Target, DUF3052 domain-containing protein from Bacillales: MGLVKKLLIKNNVHVAVVNAPESFSLPVEEFPEGVEVLPTLQPEMEFVLLFAENQAELQRYVPDILPKLKKAATLWVAYPKKSSKIKSDITRDSGWEILQEAGFVGVSLISIDDTWSAFRLRHESDRK
Starting binder design: SREKMREIEKIIWQIEELIDELKPLVDDFIQAIGKNLSEKDIREFIRDYRNLVRQILRKIRELIEVLAQ

This is the structural model for those sequences.
């Protein structure tokens, strides 16, 4: 399954990618119809992928992202794998306090590549 | 207790979210069967499928632990 489908990017979604490494780009050949990557965060975002090497970067970017999310938006946070060369104080089970305190719950984990895992979070108010 | 019920509901919700990710993965693989799968395609599906199943099983274990309290 290609990365775009693993990230749950659907038709007609505007996508923001925040703080990505220079080598990263979403594979545009996999985009379903009407998907557009925006150059900057906008209000009412349906989909955001944040890259954070460590908790300091979460503290820097998360406060700007959360108020711009639409209800039921898809939020992914990519963080370094233990096997990568990037040292991180984020693990699957720890380092998520800023998001947890804002009411977000981790719901799934995928692999982006050899360096990055991505953790999907949903706000508790979006529970059916 | 109310706190215990909220924890149970949260864990069930997390399981539902993982199942919803599993559906398109399986559907995509079934469609690929009709188009000549490579050995690499099969290995990637098994890896991604096992990853989601492992997460579901972990949440089921957490649910059992909360129910046993």
């Amino acid at each position: 399954m290609g990365l775009v489908k693993k990230l749950l990017i659907k038709n007609n979604v505007h996508v923001a990618v925040v703080n990505a490494p220079e080598s990263f780009s979403l594979p545009v050949e996999e985009f379903p119809e009407g998907v557009e990557v925006l150059p900057t965060l906008q209000p009412e975002m349906e989909f955001v992928l944040l890259f954070a090497e460590n908790q300091a970067e979460l503290q820097r970017y998360v406060p700007d992202i959360l108020p711009k999310l639409k209800k039921a938006a898809t939020l992914w946070v990519a963080y370094p794998k233990k096997s990568s060369k990037i040292k991180s104080d984020i693990t699957r089970d720890s380092g998520w306090e800023i998001l947890q305190e804002a009411g977000f719950v981790g719901v799934s984990l995928i692999s982006i590549d050899d360096t990055w895992s991505a953790f999907r979070l949903r706000h508790e108010s979006d529970r059916k | 207790s109310r706190e215990k019920m909220r924890e149970i509901e949260k864990i069930i919700w997390q399981i539902e979210e993982l199942i919803d990710e599993l559906k398109p993965l399986v559907d995509d693989f079934i469609q690929a069967i009709g188009k000549n799968l490579s050995e690499k395609d099969i290995r990637e599906f098994i890896r991604d499928y096992r990853n989601l199943v492992r997460q579901i099983l972990r949440k089921i274990r957490e649910l059992i632990e909360v129910l046993a309290q």
Structures and outcomes here are all computed: each verdict rests on predicted interface scores, not on measured affinity.

The first design combines Q to R at position 14 with D to S at position 48. In the baseline, Q14 on helix 1 packs against the target's V105 and its side chain hydrogen-bonds to the backbone of G106. D48 on helix 2 forms a salt bridge with the target's K6. Predicted affinity decreases sharply, and the model finds no placement it trusts, so new contacts can't be read. Serine has no charge to offer K6, which may contribute, but the pair can't be separated. The baseline is unchanged.

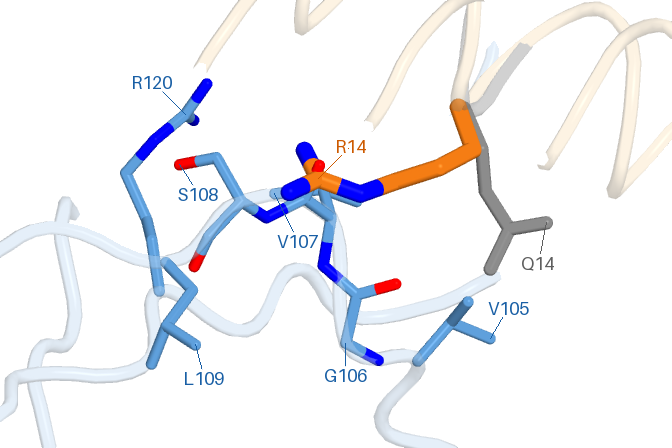
Q14R, gray to orange, laid onto the earlier design's pose, with the target's V105, G106, V107, S108, L109 and R120 in blue. Only one of the repeated predictions is pictured each time, with dashes for its possible hydrogen bonds; the text goes by what most predictions agree on, which may be fewer bonds.

Next come P to A at position 24 and R to I at position 58. P24, on helix 1, only grazes the target's M1. R58, on helix 2, pairs with D93 and lies along R92 despite the matching charge. This design is predicted to bind much worse. A24 now packs on L109, but I58 has no lasting contact, and the binder's E17 no longer packs on R122. A likely factor is that isoleucine can't form a salt bridge with D93. Neither mutation is kept.

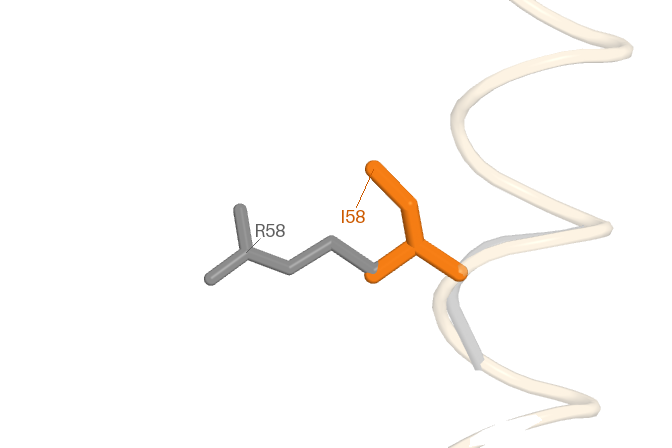
R58I, with the old binder laid onto the new pose; no target residue is close enough to be drawn.

The next design changes W to F at position 13 and E to Q at position 21, both on helix 1. W13 packs against the target's V105, R122, E124 and R127. E21 packs on L8, hydrogen-bonds to S108 and forms a salt bridge with R120. Predicted affinity is essentially unchanged. F13 keeps R122 and R127 but loses V105 and E124, while Q21 keeps L8 and S108 and hydrogen-bonds to R120. E17 adds a backbone hydrogen bond to R120, and the side chains of E44 and D48 reach the backbone of M1. These gains may offset the smaller ring and the lost charge. The baseline stays as it was.

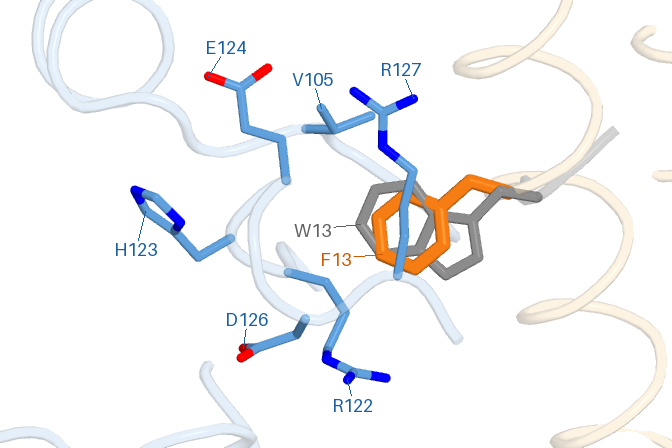
W13F beside the target's V105, R122, H123, E124, D126 and R127.

W to F at position 13 returns, now with R to A at position 2. W13 has the same four neighbors as before, while R2, near the start of helix 1, has no steady target contact. This time predicted affinity falls steeply, with no reliable pose. Phenylalanine offers less surface than tryptophan, yet it was tolerated alongside E21Q, so the contacts don't settle the cause. The mutations are dropped.

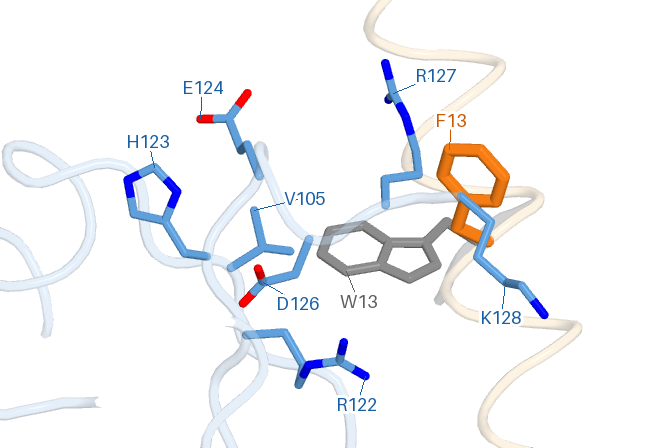
W13F laid onto the earlier design's pose, near the target's V105, R122, H123, E124, D126, R127 and K128.

Another design pairs R to D at position 6 with W to Q at position 13. R6 makes no steady contact, and W13 fills its usual place against V105, R122, E124 and R127. The result is predicted to bind far worse, and the model can't place it with confidence. Glutamine lacks the large aromatic surface of tryptophan, a plausible part of the loss, though R6D also reverses a charge. The baseline carries on unaltered.

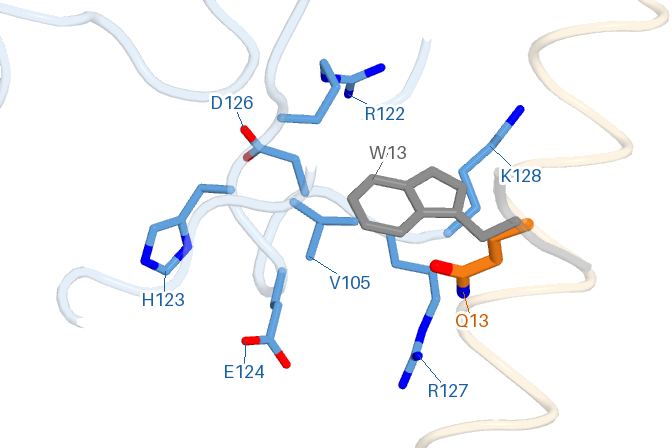
W13Q laid onto the earlier design's pose, with the target's V105, R122, H123, E124, D126, R127 and K128.

Tyrosine then goes in twice: L to Y at position 18 and R to Y at position 58. L18, on helix 1, packs on the target's S108; R58 holds its salt bridge with D93 and its packing on R92. Predicted affinity drops heavily, without a dependable pose. Tyrosine is bulkier than leucine and, at position 58, lacks arginine's positive charge; either could matter. Both are discarded.

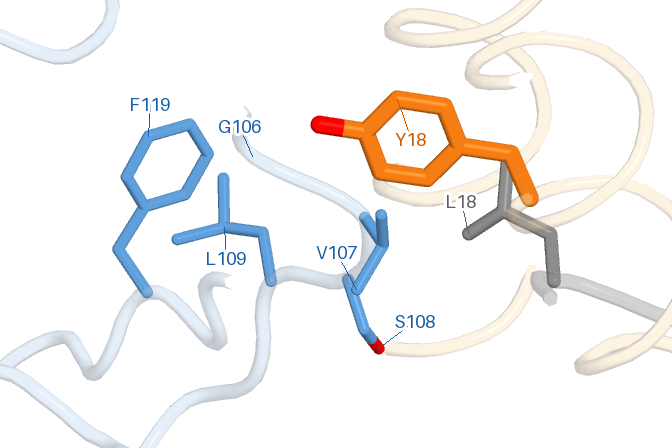
L18Y near the target's G106, V107, S108, L109 and F119.

The following design carries Q to M at position 14 and D to Q at position 28. Q14 packs on V105 and hydrogen-bonds to the backbone of G106, and D28, further along helix 1, forms a salt bridge with the target's K5. It is predicted to bind much worse. M14 still packs on V105 but loses the bond to G106; Q28 packs on M1 and K5 without the salt bridge. New contacts appear too: K10 with E124 as a salt bridge, E21 packing on R120, and D48 hydrogen-bonding to the backbone of M1. They don't seem to repay the polar and charged contacts lost. The baseline is retained.

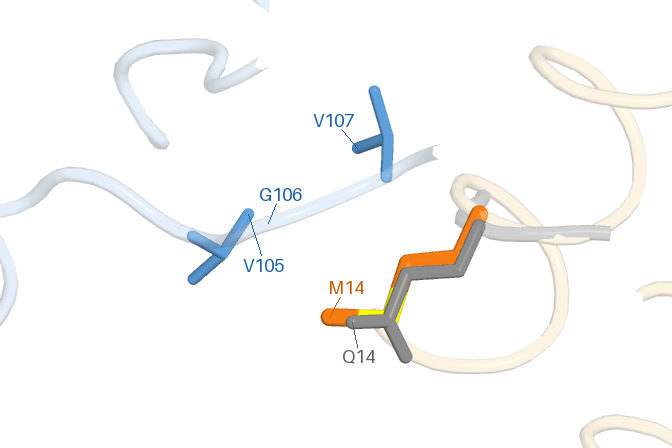
Q14M beside the target's V105, G106 and V107.

Now E becomes M at position 9 and Q becomes K at position 14. E9, on helix 1, forms a salt bridge with the target's R127, and Q14 has its contacts with V105 and G106. Predicted affinity decreases by a wide margin, and no trustworthy pose emerges. Methionine can't pair with R127, which probably hurts, though Q14K may share the blame. Neither goes forward.

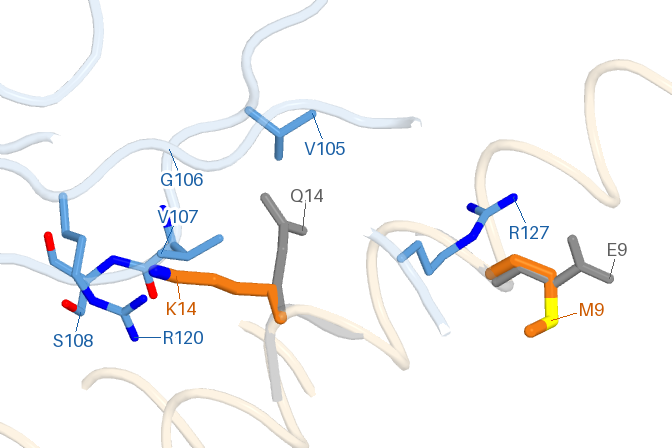
E9M and Q14K laid onto the earlier design's pose, near the target's V105, G106, V107, S108, R120 and R127.

Two neighbors on helix 1 change next, E to R at position 17 and L to F at position 18. E17 packs on V107 and R122 and forms salt bridges with both R120 and R122; L18 packs on S108. The prediction is much weaker binding, again with an unreliable pose. An arginine at position 17 would put positive charge near two target arginines, so repulsion is a reasonable suspicion. The baseline remains in place.

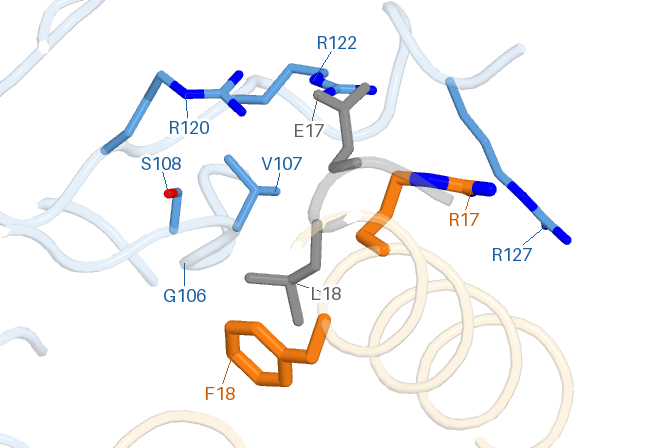
E17R and L18F near the target's G106, V107, S108, R120, R122 and R127.

W to F at position 13 is tried once more, with Y to F at position 49. W13 still touches V105, R122, E124 and R127, whereas Y49, on helix 2, has no steady target contact. Predicted affinity falls far below the baseline's, and the pose is not one to trust. The loss of tyrosine's hydroxyl might affect the binder itself, but the contacts offer no explanation. Both mutations are set aside.

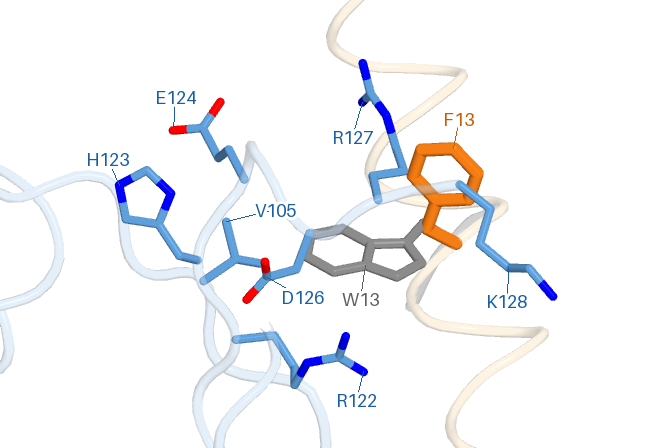
W13F laid onto the earlier design's pose, with the target's V105, R122, H123, E124, D126, R127 and K128.

Another design has E to K at position 21 and L to M at position 25. E21 contacts L8, S108 and R120, the last through a salt bridge; L25, one turn further along helix 1, packs on the target's M1. The design is predicted to bind far worse, with no pose firm enough to interpret. Lysine would swap attraction to R120 for repulsion, a likelier problem than exchanging one greasy side chain for another. The baseline is kept.

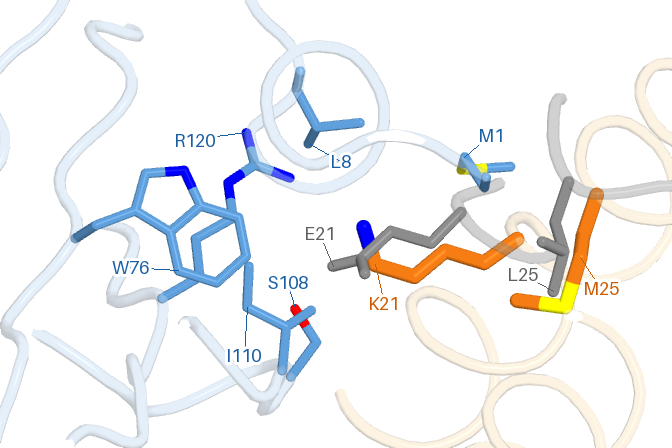
E21K and L25M near the target's M1, L8, W76, S108, I110 and R120.

W to M at position 13 is joined by E to G at position 21. These sites supply the aromatic packing on V105, R122, E124 and R127, and the contacts with L8, S108 and R120. A large decrease in predicted affinity follows, and the model doesn't commit to a pose. Glycine has no side chain to replace any of glutamate's contacts, while methionine lacks an aromatic ring. The two effects can't be told apart, and neither mutation is adopted.

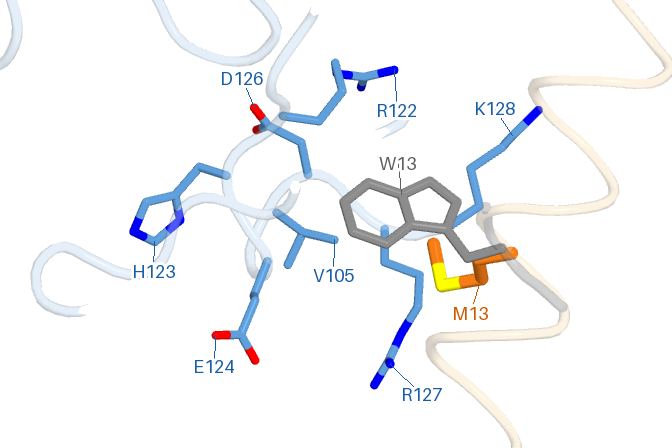
W13M laid onto the earlier design's pose, near the target's V105, R122, H123, E124, D126, R127 and K128.

Arginine then replaces both E9 and K10. E9 forms the salt bridge with R127, and K10, beside it on helix 1, packs on V105. The pair is predicted to bind much worse, with no credible placement. K10R keeps its charge, but E9R would set like charge against R127, which may explain much of the drop. The baseline is not updated.

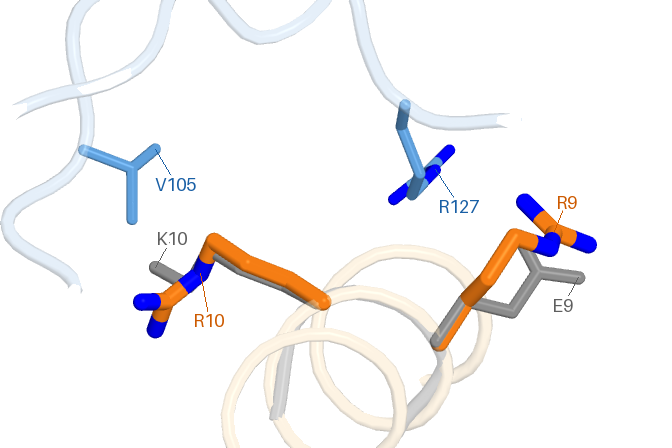
E9R and K10R laid onto the earlier design's pose, near the target's V105 and R127.

The next design has K to I at position 10 and A to K at position 32. K10 packs on V105; A32, toward the end of helix 1, has no steady target contact. Predicted affinity increases. I10 still packs on V105 and K32 still touches nothing steadily, but R6 gains a salt bridge with E124 and D48 hydrogen-bonds to the backbone of M1. Isoleucine is a natural greasy match for valine, though A32K may also contribute. The baseline now carries I10 and K32.

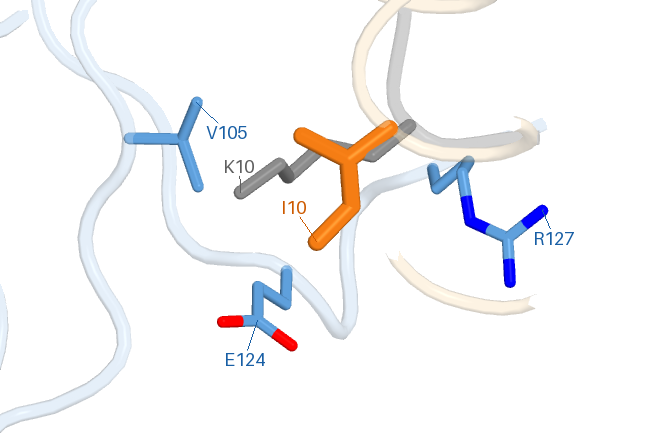
K10I beside the target's V105, E124 and R127.

On this new baseline, P becomes A at position 24 and D becomes E at position 28. P24 grazes M1 and L8, while D28 packs on M1 and K5 and pairs with K5. The design is predicted to bind worse. A24 now brushes only M1, and E28 keeps every contact D28 had. Alanine's small size may cost a little surface, but the contacts hardly account for the result. P24 and D28 stay.

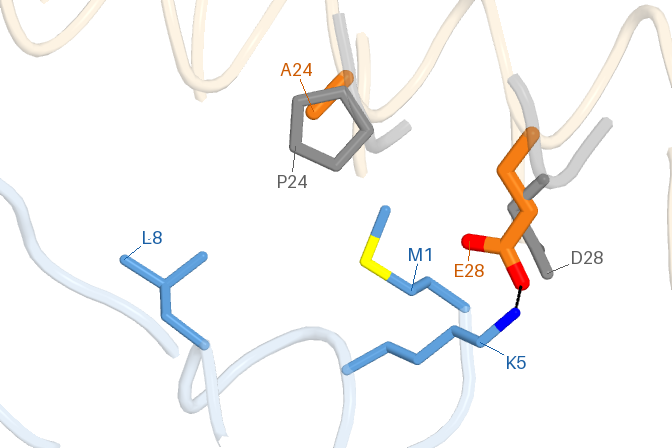
P24A and D28E near the target's M1, K5 and L8.

I to R at position 10 comes with K to A at position 32, which restores the original alanine. I10 packs on V105, and K32 has no steady contact. Predicted affinity decreases. R10 packs on V105 and forms a salt bridge with E124, but R6 loses its own salt bridge there and D28 no longer packs on M1. One arginine seems merely to replace another at E124, for no net gain in charge pairing. I10 and K32 remain.

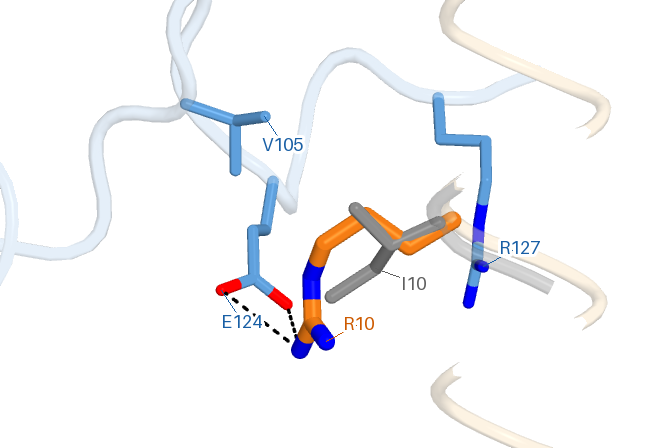
I10R beside the target's V105, E124 and R127.

Two acids give way to aromatics: D to W at position 28 and E to F at position 44. D28 packs on M1 and K5 and pairs with K5; E44, on helix 2, hydrogen-bonds to the backbone of M1. This design, too, is predicted to bind worse. W28 packs on M1 alone, F44 barely meets it, and D48 loses its hydrogen bond to the M1 backbone. Neither aromatic can replace the acid's charge near K5, a probable part of the cost. The baseline is unaffected.

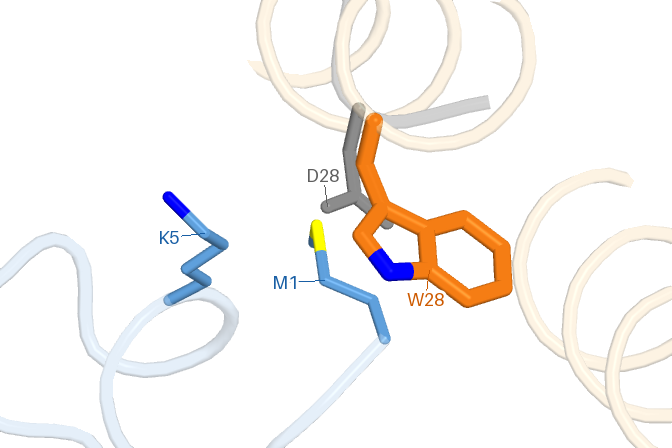
D28W near the target's M1 and K5.

The last design changes P to I at position 24 and L to Y at position 52. P24 only skims M1 and L8, and L52, on helix 2, has no steady target contact. It is predicted to bind better. I24 packs properly on M1, Y52 lightly touches I110, and E9 adds packing on R127 to its salt bridge, although D48 loses its hydrogen bond to the M1 backbone. Isoleucine's larger greasy side chain plausibly suits M1, but L52Y came with it. Both mutations join the baseline.

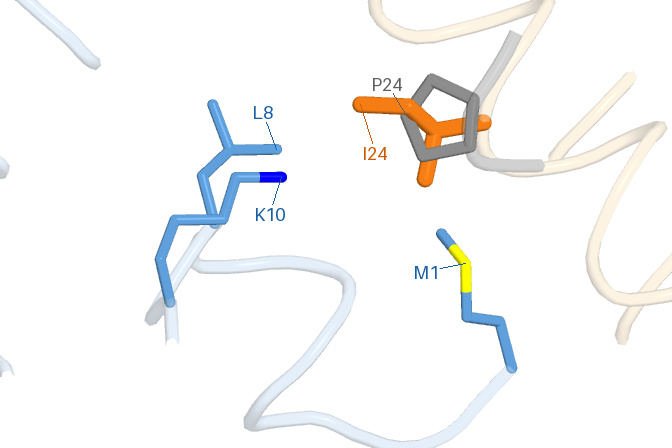
P24I near the target's M1, L8 and K10.

That makes this design the overall best, predicted to bind far better than the start, with K10I, P24I, A32K and L52Y.
Final design: SREKMREIEIIIWQIEELIDELKILVDDFIQKIGKNLSEKDIREFIRDYRNYVRQILRKIRELIEVLAQ

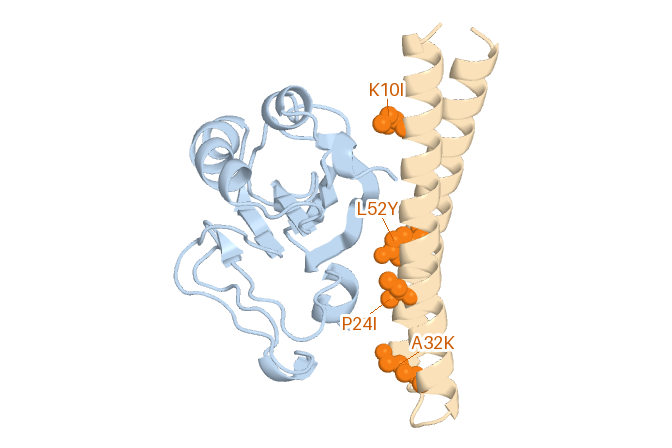
The whole final complex, target pale blue and binder pale orange, with the side chains that differ from the start as orange spheres.

The predictions favor a binder whose helix 1 carries most of the interface. Acids at positions 9, 17 and 21 answer the target's arginines R127, R120 and R122, and a positive charge at any of them accompanies a large predicted loss. Position 21 may accept glutamine, which still hydrogen-bonds. D28 suits K5; its glutamine, glutamate and tryptophan versions all do worse. Greasy side chains fit at position 10 against V105 and at position 24 against M1, where alanine falls short. L18 is best left alone, since both larger aromatics fail there. Q14 should keep its reach to the G106 backbone. Tryptophan is the safest choice at position 13, though phenylalanine holds level once. On helix 2, D48 pairs with K6 and R58 with D93, while N51 and Q55, never varied, hydrogen-bond to the backbone of L109. Every mutation was tested in a pair, so each of these preferences is a lead rather than a proven single effect.